# Nanobody designs against a DUF6894 family protein from Bradyrhizobium

Target, a DUF6894 family protein: MPRYVFRIRQGTYSSDVHVDLADHDAAWHEGAKVCSDLIRDVVEDLKDSPEWRLEVSDEADEPLYLFRLTAETFKKE

Starting nanobody, which served as the first template: QVQLQESGGGLVQPGGSLRLSCAASGSDLERMAHGWYRQPPGKQREWVATIILPSIKMYADSVKGRFAISRDNAKNTVYLQMNDLKPEDTAVYYCNASRSDNQSWGQGTQVTVSS

A model of the two together, with the target as the first chain:
Amino acid sequence: MPRYVFRIRQGTYSSDVHVDLADHDAAWHEGAKVCSDLIRDVVEDLKDSPEWRLEVSDEADEPLYLFRLTAETFKKE
Amino acid sequence: QVQLQESGGGLVQPGGSLRLSCAASGSDLERMAHGWYRQPPGKQREWVATIILPSIKMYADSVKGRFAISRDNAKNTVYLQMNDLKPEDTAVYYCNASRSDNQSWGQGTQVTVSS
């Protein structure tokens, strides 16, 4: 089963997760699922670190997908 | 650095359950992804489950619906609840913690599913 690397970054959070998925389409769908689950966990962190990124690469470190979630406030500081 | 120690492995009959524990110590544990991998006899190490941040859980297709990963931040411990165990689940199970290119591994705990 092919191995993929999910690189997750937000502010000081940085992790490389190695997962085994059937193919590139499965990697796309798993990446999308991670993004969907993230909203509840990261909503407060997005105020301070306004971008969350998931980069998906194959085992040869060839980049396949980038998922990005951003939030901005329109307050004067 | 991060140190990991697995426990809870053993011999179990098909259909049984085990709970693996991974005690973690070190710095920045909350900023790491934690996971379980396994190496079946004569095969390559394969991914089982990962927990990212406080609540994002990912599972290999072969264990979905049977295994559950969880984390107790107060105890710095990651768990793998394994239900409805099958002979193909027989493997050495390894705990993993990762941040960027840095990965830490436990020594492994043997799980054997046999009648």

Everything reported here, the structures as well as the effects of each swap, was computed by modelling the complex and judging its interface; nothing was measured in a laboratory.

## CDR2 tip and the end of CDR3

The first design carried S55R, in CDR2. It performed about level with the template in silico, so S55 stayed. In the template, S55 sat against the target's helix and hydrogen-bonded to the acidic D41 through both its backbone and its side chain. R55 gave up those bonds for a salt bridge with D41 and packed against it. Arginine's positive charge suits an aspartate, but here it probably replaced one good interaction with another rather than adding to it.

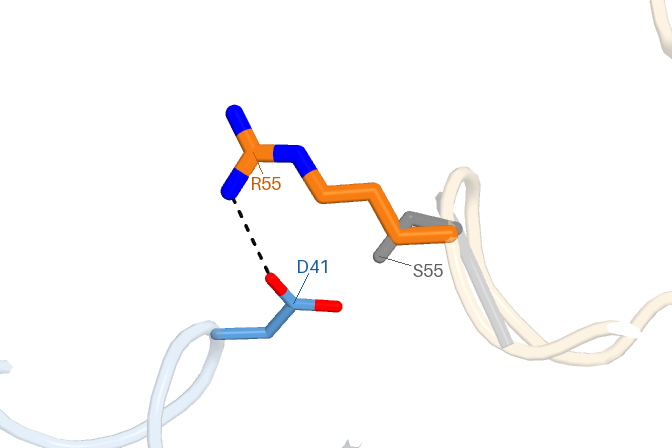
S55R in CDR2 beside the target's D41, with the old side chain in gray, the new one in orange and the target residue in blue. Each close-up shows one of several predicted models, with close polar atoms joined by dashes; the text follows the consensus of the predictions, so the two can differ.

The next design carried D101G, near the end of CDR3. It underperformed the template in silico, and D101 was kept. The binder's D101 lay close to the target's D16, and two negative charges side by side would normally be a liability. Glycine removed that clash, its backbone hydrogen-bonded to D16, and the binder's R31 came to rest on Y13. On paper these changes look favorable, so the listed contacts don't explain the drop.

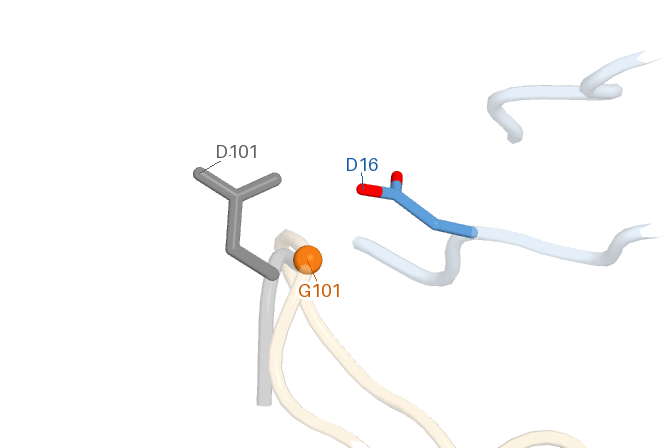
D101G in CDR3, shown with the target's D16.

## Along CDR2, from strand to helix

I52L came next, in the part of CDR2 that faces the target's strands. Computed binding was essentially unchanged, and the template kept I52. The isoleucine had packed on the target's I8 and V17; L52 held on to I8 but lost V17. The two side chains are equally greasy and similar in size, which probably explains why so little changed.

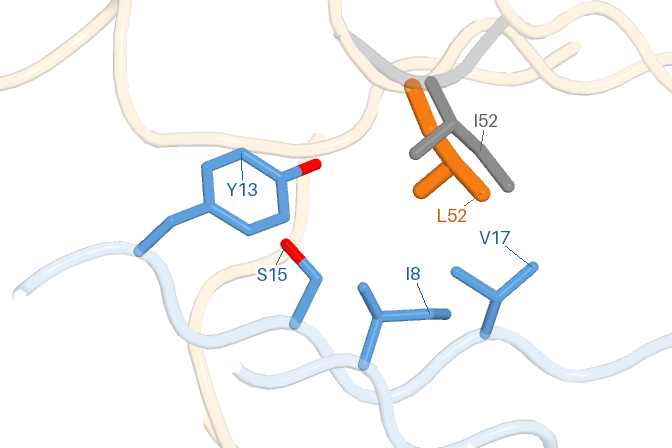
I52L in CDR2, shown with the target's I8, Y13, S15 and V17.

One position along, the swap was L53N. Computed binding went down, and L53 was retained. L53 had rested on the ring of the target's Y13. N53 left that ring and made only slight contact with D41, while S100 in CDR3 lost its backbone hydrogen bond with S14. A short polar side chain is probably a poor replacement for a greasy one beside an aromatic ring.

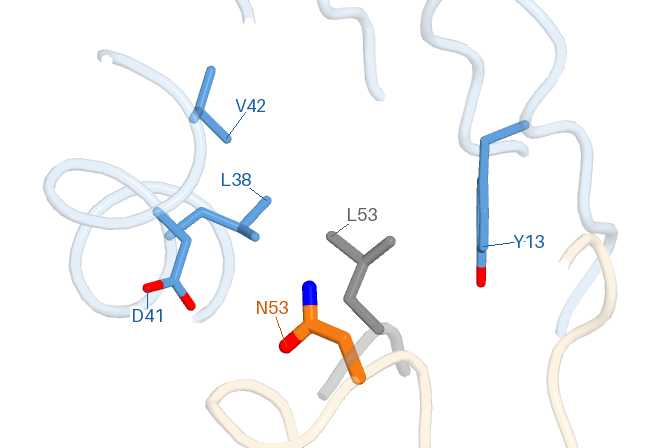
L53N in CDR2, shown with the target's Y13, L38, D41 and V42.

The following design carried P54K, where CDR2 meets the helix. It outperformed the template in silico and became the new template. P54 had packed on D41. K54 kept that packing and added a backbone hydrogen bond to the same residue, and the neighboring L53 gained a backbone hydrogen bond to Y13. I52 lost its packing on V17, a contact that I52L had also given up at little predicted cost. The likely reason for the gain is charge: a lysine suits a surface where D41 and E44 are both acidic.

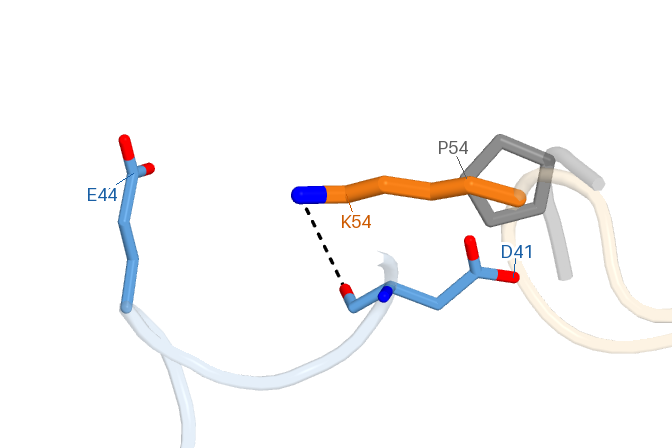
P54K in CDR2, shown with the target's D41 and E44.

## CDR1 center and the helix-facing side of CDR2

A33E put a larger, charged side chain at the center of CDR1. It fell far below the template in silico, so A33 remained. The small alanine had only grazed Y13, S15 and V17. E33 made more contacts of its own, packing on S15 and hydrogen-bonding to S15 and to the backbone of D16. The binder shifted on the target, however, and three framework hydrogen bonds disappeared: Y37 to H18, R45 to R3 and W47 to D20. The extra bulk probably could not be accommodated without moving the rest of the interface.

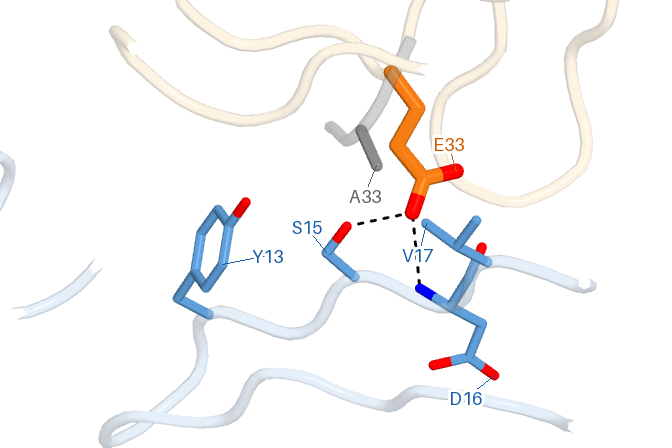
A33E in CDR1, shown with the target's Y13, S15, D16 and V17.

I56T changed a CDR2 residue that lies on the helix. It came out roughly equal to the template in silico, and I56 stayed. The isoleucine had packed on V34, D37, L38 and D41, with a backbone hydrogen bond to D41. T56 kept the packing on D37 and L38 and the backbone bond, lost V34, and added a side-chain hydrogen bond to D41. Elsewhere, R99 gained packing on S14, while W47 and M58 lost theirs on D20 and E30. Threonine's hydroxyl probably made up for the greasy surface it gave away.

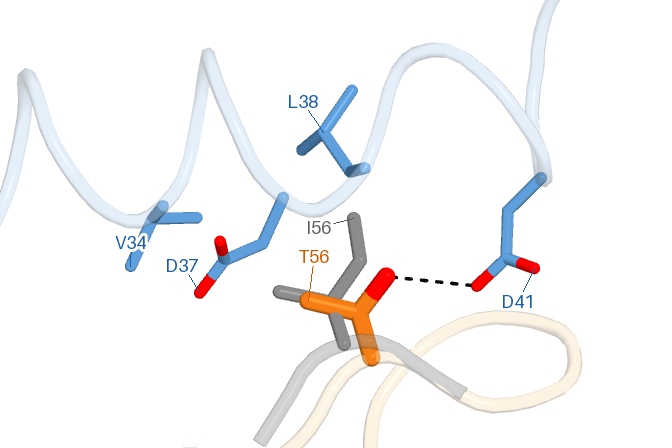
I56T in CDR2, shown with the target's V34, D37, L38 and D41.

## CDR2 together with CDR3

The next design combined I56L + S98R, one swap in CDR2 and one in CDR3. It fell far short of the template in silico, and neither swap was kept. L56 still packed on V34, D37 and L38 but lost both its packing on D41 and its backbone hydrogen bond there. S98 had used its side chain to hydrogen-bond to the backbone of D16; R98 found no lasting partner on the target. The binder also shifted, costing R45 its bond to R3 and W47 its contacts with D20. This design alone cannot say which swap did the damage.

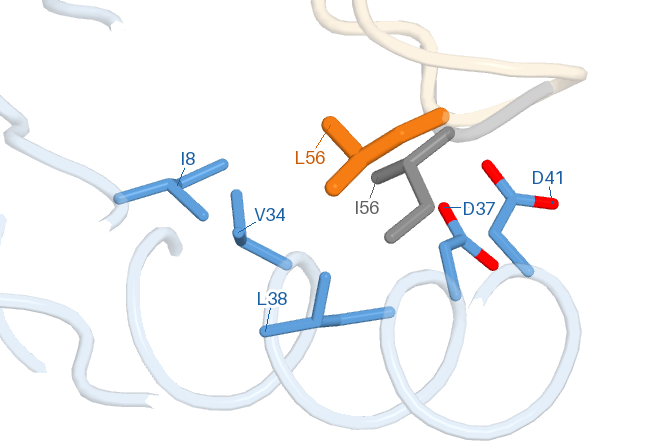
The I56L part of I56L + S98R, shown with the target's I8, V34, D37, L38 and D41.

L53M returned to the CDR2 residue facing Y13. Computed binding went up, and M53 entered the template. L53 had packed on Y13 and hydrogen-bonded to it through its backbone. M53 kept both contacts and also reached Q10 and W52. Methionine is long, flexible and greasy, which probably suits a surface with two aromatic residues.

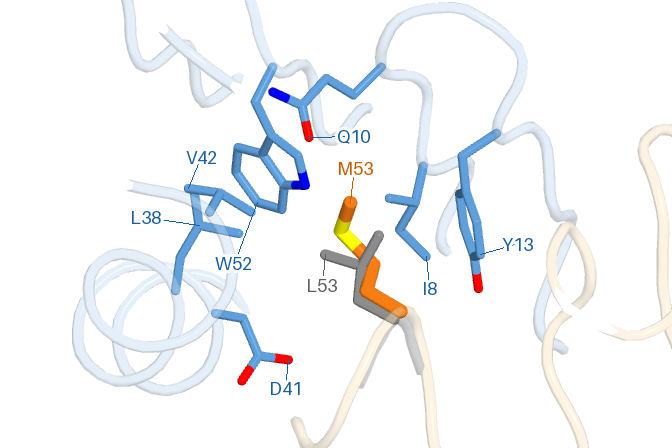
L53M in CDR2, shown with the target's I8, Q10, Y13, L38, D41, V42 and W52.

## CDR1 against the strands

A33I tested a greasy side chain at the center of CDR1. Computed binding dropped sharply, and A33 was kept. In the template, A33 made a backbone hydrogen bond to Y13. I33 packed on S15 and V17 instead, and the binder shifted. I52, M53 and M58 picked up packing on V17, L38 and V19, but M32 lost its backbone bond to Y13 and R31 lost its contacts with T12. As with glutamate, size is the likely problem, since added packing did not compensate.

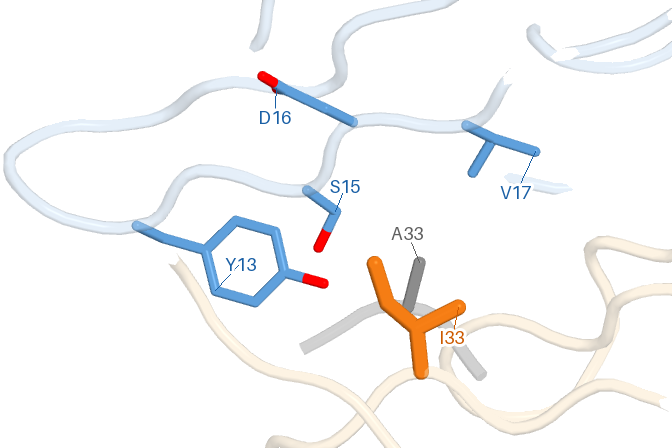
A33I in CDR1, shown with the target's Y13, S15, D16 and V17.

R31K changed a residue near the target's T12 loop. It was about even with the template in silico, so R31 stayed. R31 had packed on T12 and hydrogen-bonded to it. K31 kept the packing, lost that bond and gained one between its backbone and that of S14. Both side chains are long and positively charged, which probably makes them close to interchangeable here.

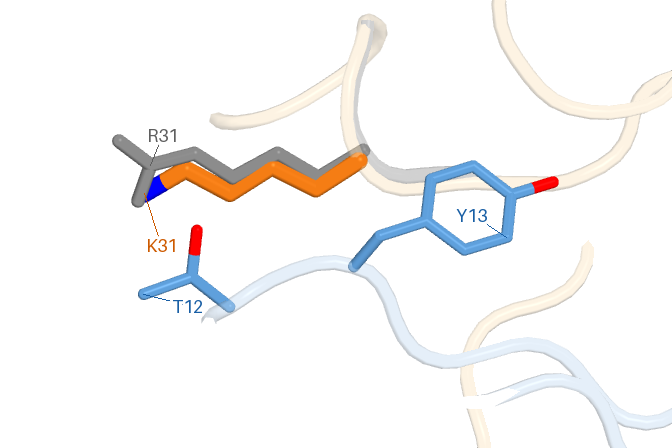
R31K in CDR1, shown with the target's T12 and Y13.

A33V tried a smaller greasy side chain than isoleucine at the same CDR1 position. It too landed far below the template in silico, and A33 remained. V33 packed on S15 and V17, and the surrounding gains and losses matched those of A33I, including the loss of the backbone bonds that A33 and M32 made to Y13. Even this modest increase in size was probably too much.

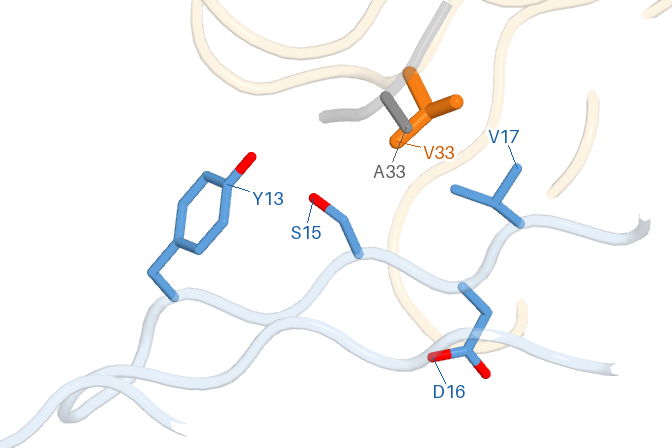
A33V in CDR1, shown with the target's Y13, S15, D16 and V17.

## CDR3 against the strands

S98R was then tested without a partner. Computed binding fell steeply, and S98 was retained. The serine's hydrogen bond to the backbone of D16 was replaced by packing on D16 and H18. I52 and M58 gained packing on V17 and V19, but the backbone bonds from A33 and M53 to Y13 and from R45 to R3 were lost. An arginine might be expected to welcome D16's negative charge, so its size is the likelier obstacle. The result also shows that S98R is harmful in the model without I56L, though it leaves the effect of I56L unknown.

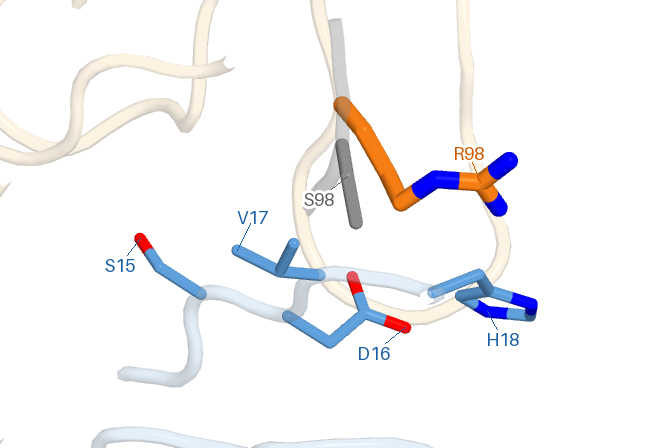
S98R in CDR3, shown with the target's S15, D16, V17 and H18.

S98L placed a greasy side chain at the same point. It was far worse than the template in silico, and S98 stayed. L98 packed on V17 but could not replace the serine's hydrogen bond to D16. I52 gained packing on Y13, while M32, R99 and Q103 lost hydrogen bonds to Y13, T12 and D16 respectively. A large side chain again appears to fit poorly, whether charged or greasy.

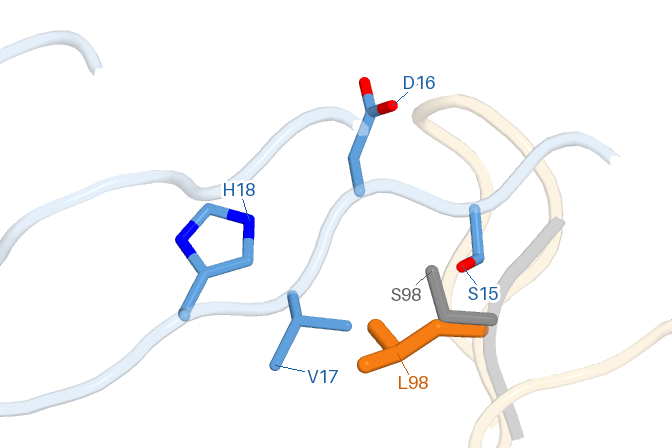
S98L in CDR3, shown with the target's S15, D16, V17 and H18.

S100N changed the CDR3 residue that pairs with S14. Computed binding held steady, and S100 was kept. S100 bonded to S14 through both backbone and side chain. N100 preserved both bonds and added a backbone bond with D16. Asparagine is also small and polar, which probably explains the close match, although the additional bond brought no clear gain.

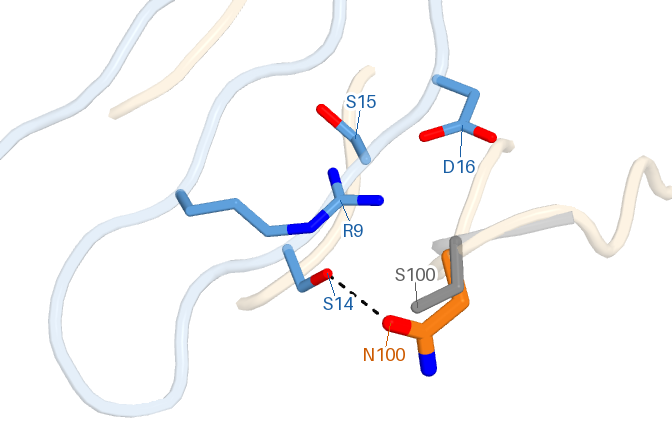
S100N in CDR3, shown with the target's R9, S14, S15 and D16.

## CDR2 and CDR3 at the helix and strand edge

The next design paired I56V + R99P, in CDR2 and CDR3. It outperformed the template in silico, and both swaps were carried forward. V56 kept the packing on V34, D37 and L38 but lost the backbone hydrogen bond to D41. R99 had packed on S14 and hydrogen-bonded to the backbone of T12; P99 only skimmed S14, S15 and D16. Around them, A33 and S98 gained backbone bonds to S15, and S98 formed another with D16. In exchange, M32 lost its bond to Y13, and the side chains of S98 and Q103 lost theirs to D16. The new backbone bonds may account for the gain, but the two swaps were never separated, so neither can be credited.

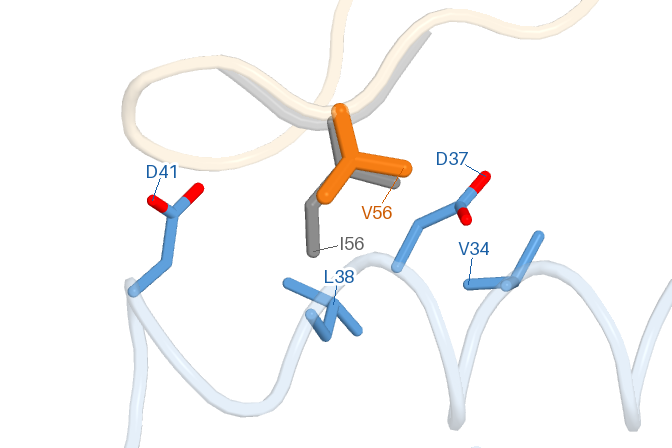
The I56V part of I56V + R99P, shown with the target's V34, D37, L38 and D41.

S98N was then tried on this template. It underperformed in silico, and S98 remained. N98 kept the backbone bonds to S15 and D16 and added packing on D16, while Q103 gained contacts with H18. Against that, R31 lost its hydrogen bond and packing on T12, and S100 lost its hydrogen bond to R9. The larger side chain probably disturbed its surroundings, even though it is polar like serine.

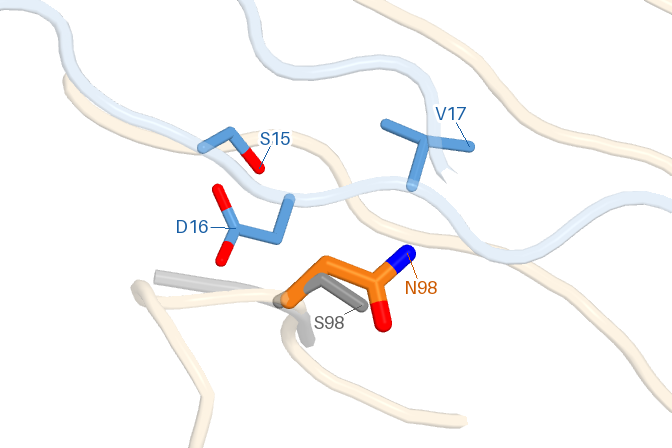
S98N in CDR3, shown with the target's S15, D16 and V17.

## The best design

The best design overall was the template carrying P54K + L53M + I56V + R99P, and its computed binding was far above that of the starting nanobody.

Best design: QVQLQESGGGLVQPGGSLRLSCAASGSDLERMAHGWYRQPPGKQREWVATIIMKSVKMYADSVKGRFAISRDNAKNTVYLQMNDLKPEDTAVYYCNASPSDNQSWGQGTQVTVSS

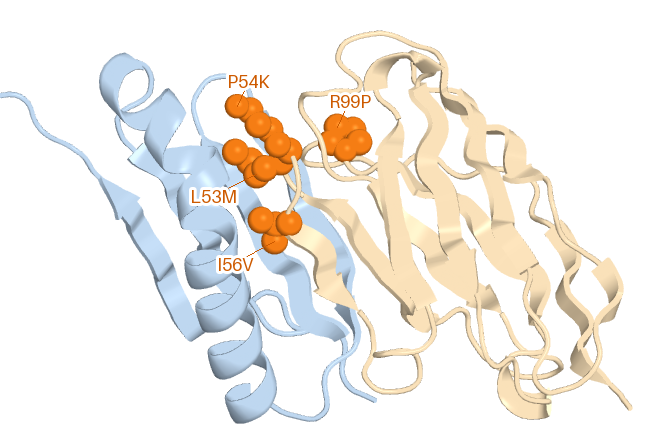
The whole complex, with the target in pale blue, the binder in pale orange and the side chains that differ from the start as orange spheres.

## What this target wants from a binder

The predictions favor a CDR2 that bridges the target's strands and its acidic helix. Position 53 should carry a long, greasy side chain to cover Y13, Q10 and W52; methionine did better than leucine, and asparagine did worse. Position 54 favors lysine, which in the best design also forms a salt bridge with E44. Position 55 can hold D41 with either serine or arginine. Position 52 needs a greasy residue, with isoleucine and leucine nearly equivalent. Position 56 accepts isoleucine or threonine against V34, D37 and L38. Valine is also compatible there, though its own effect is unresolved because it arrived with R99P.

The strand edge from Y13 to D16 calls for small side chains. Position 33 should stay alanine: glutamate, isoleucine and valine were all far worse. Position 98 should stay serine, since arginine and leucine were far worse and asparagine was also worse. Position 100 suits a small polar residue, either serine or asparagine, and position 31 a long, positively charged one. D101 is best left alone, although its closeness to D16 gives no clear reason why.

The main thing to avoid is filling apparent gaps at positions 33 and 98. Swaps there often gained local packing while hydrogen bonds elsewhere were lost, including, in several designs, those from the framework residues Y37, R45 and W47 that help hold the nanobody against the strands.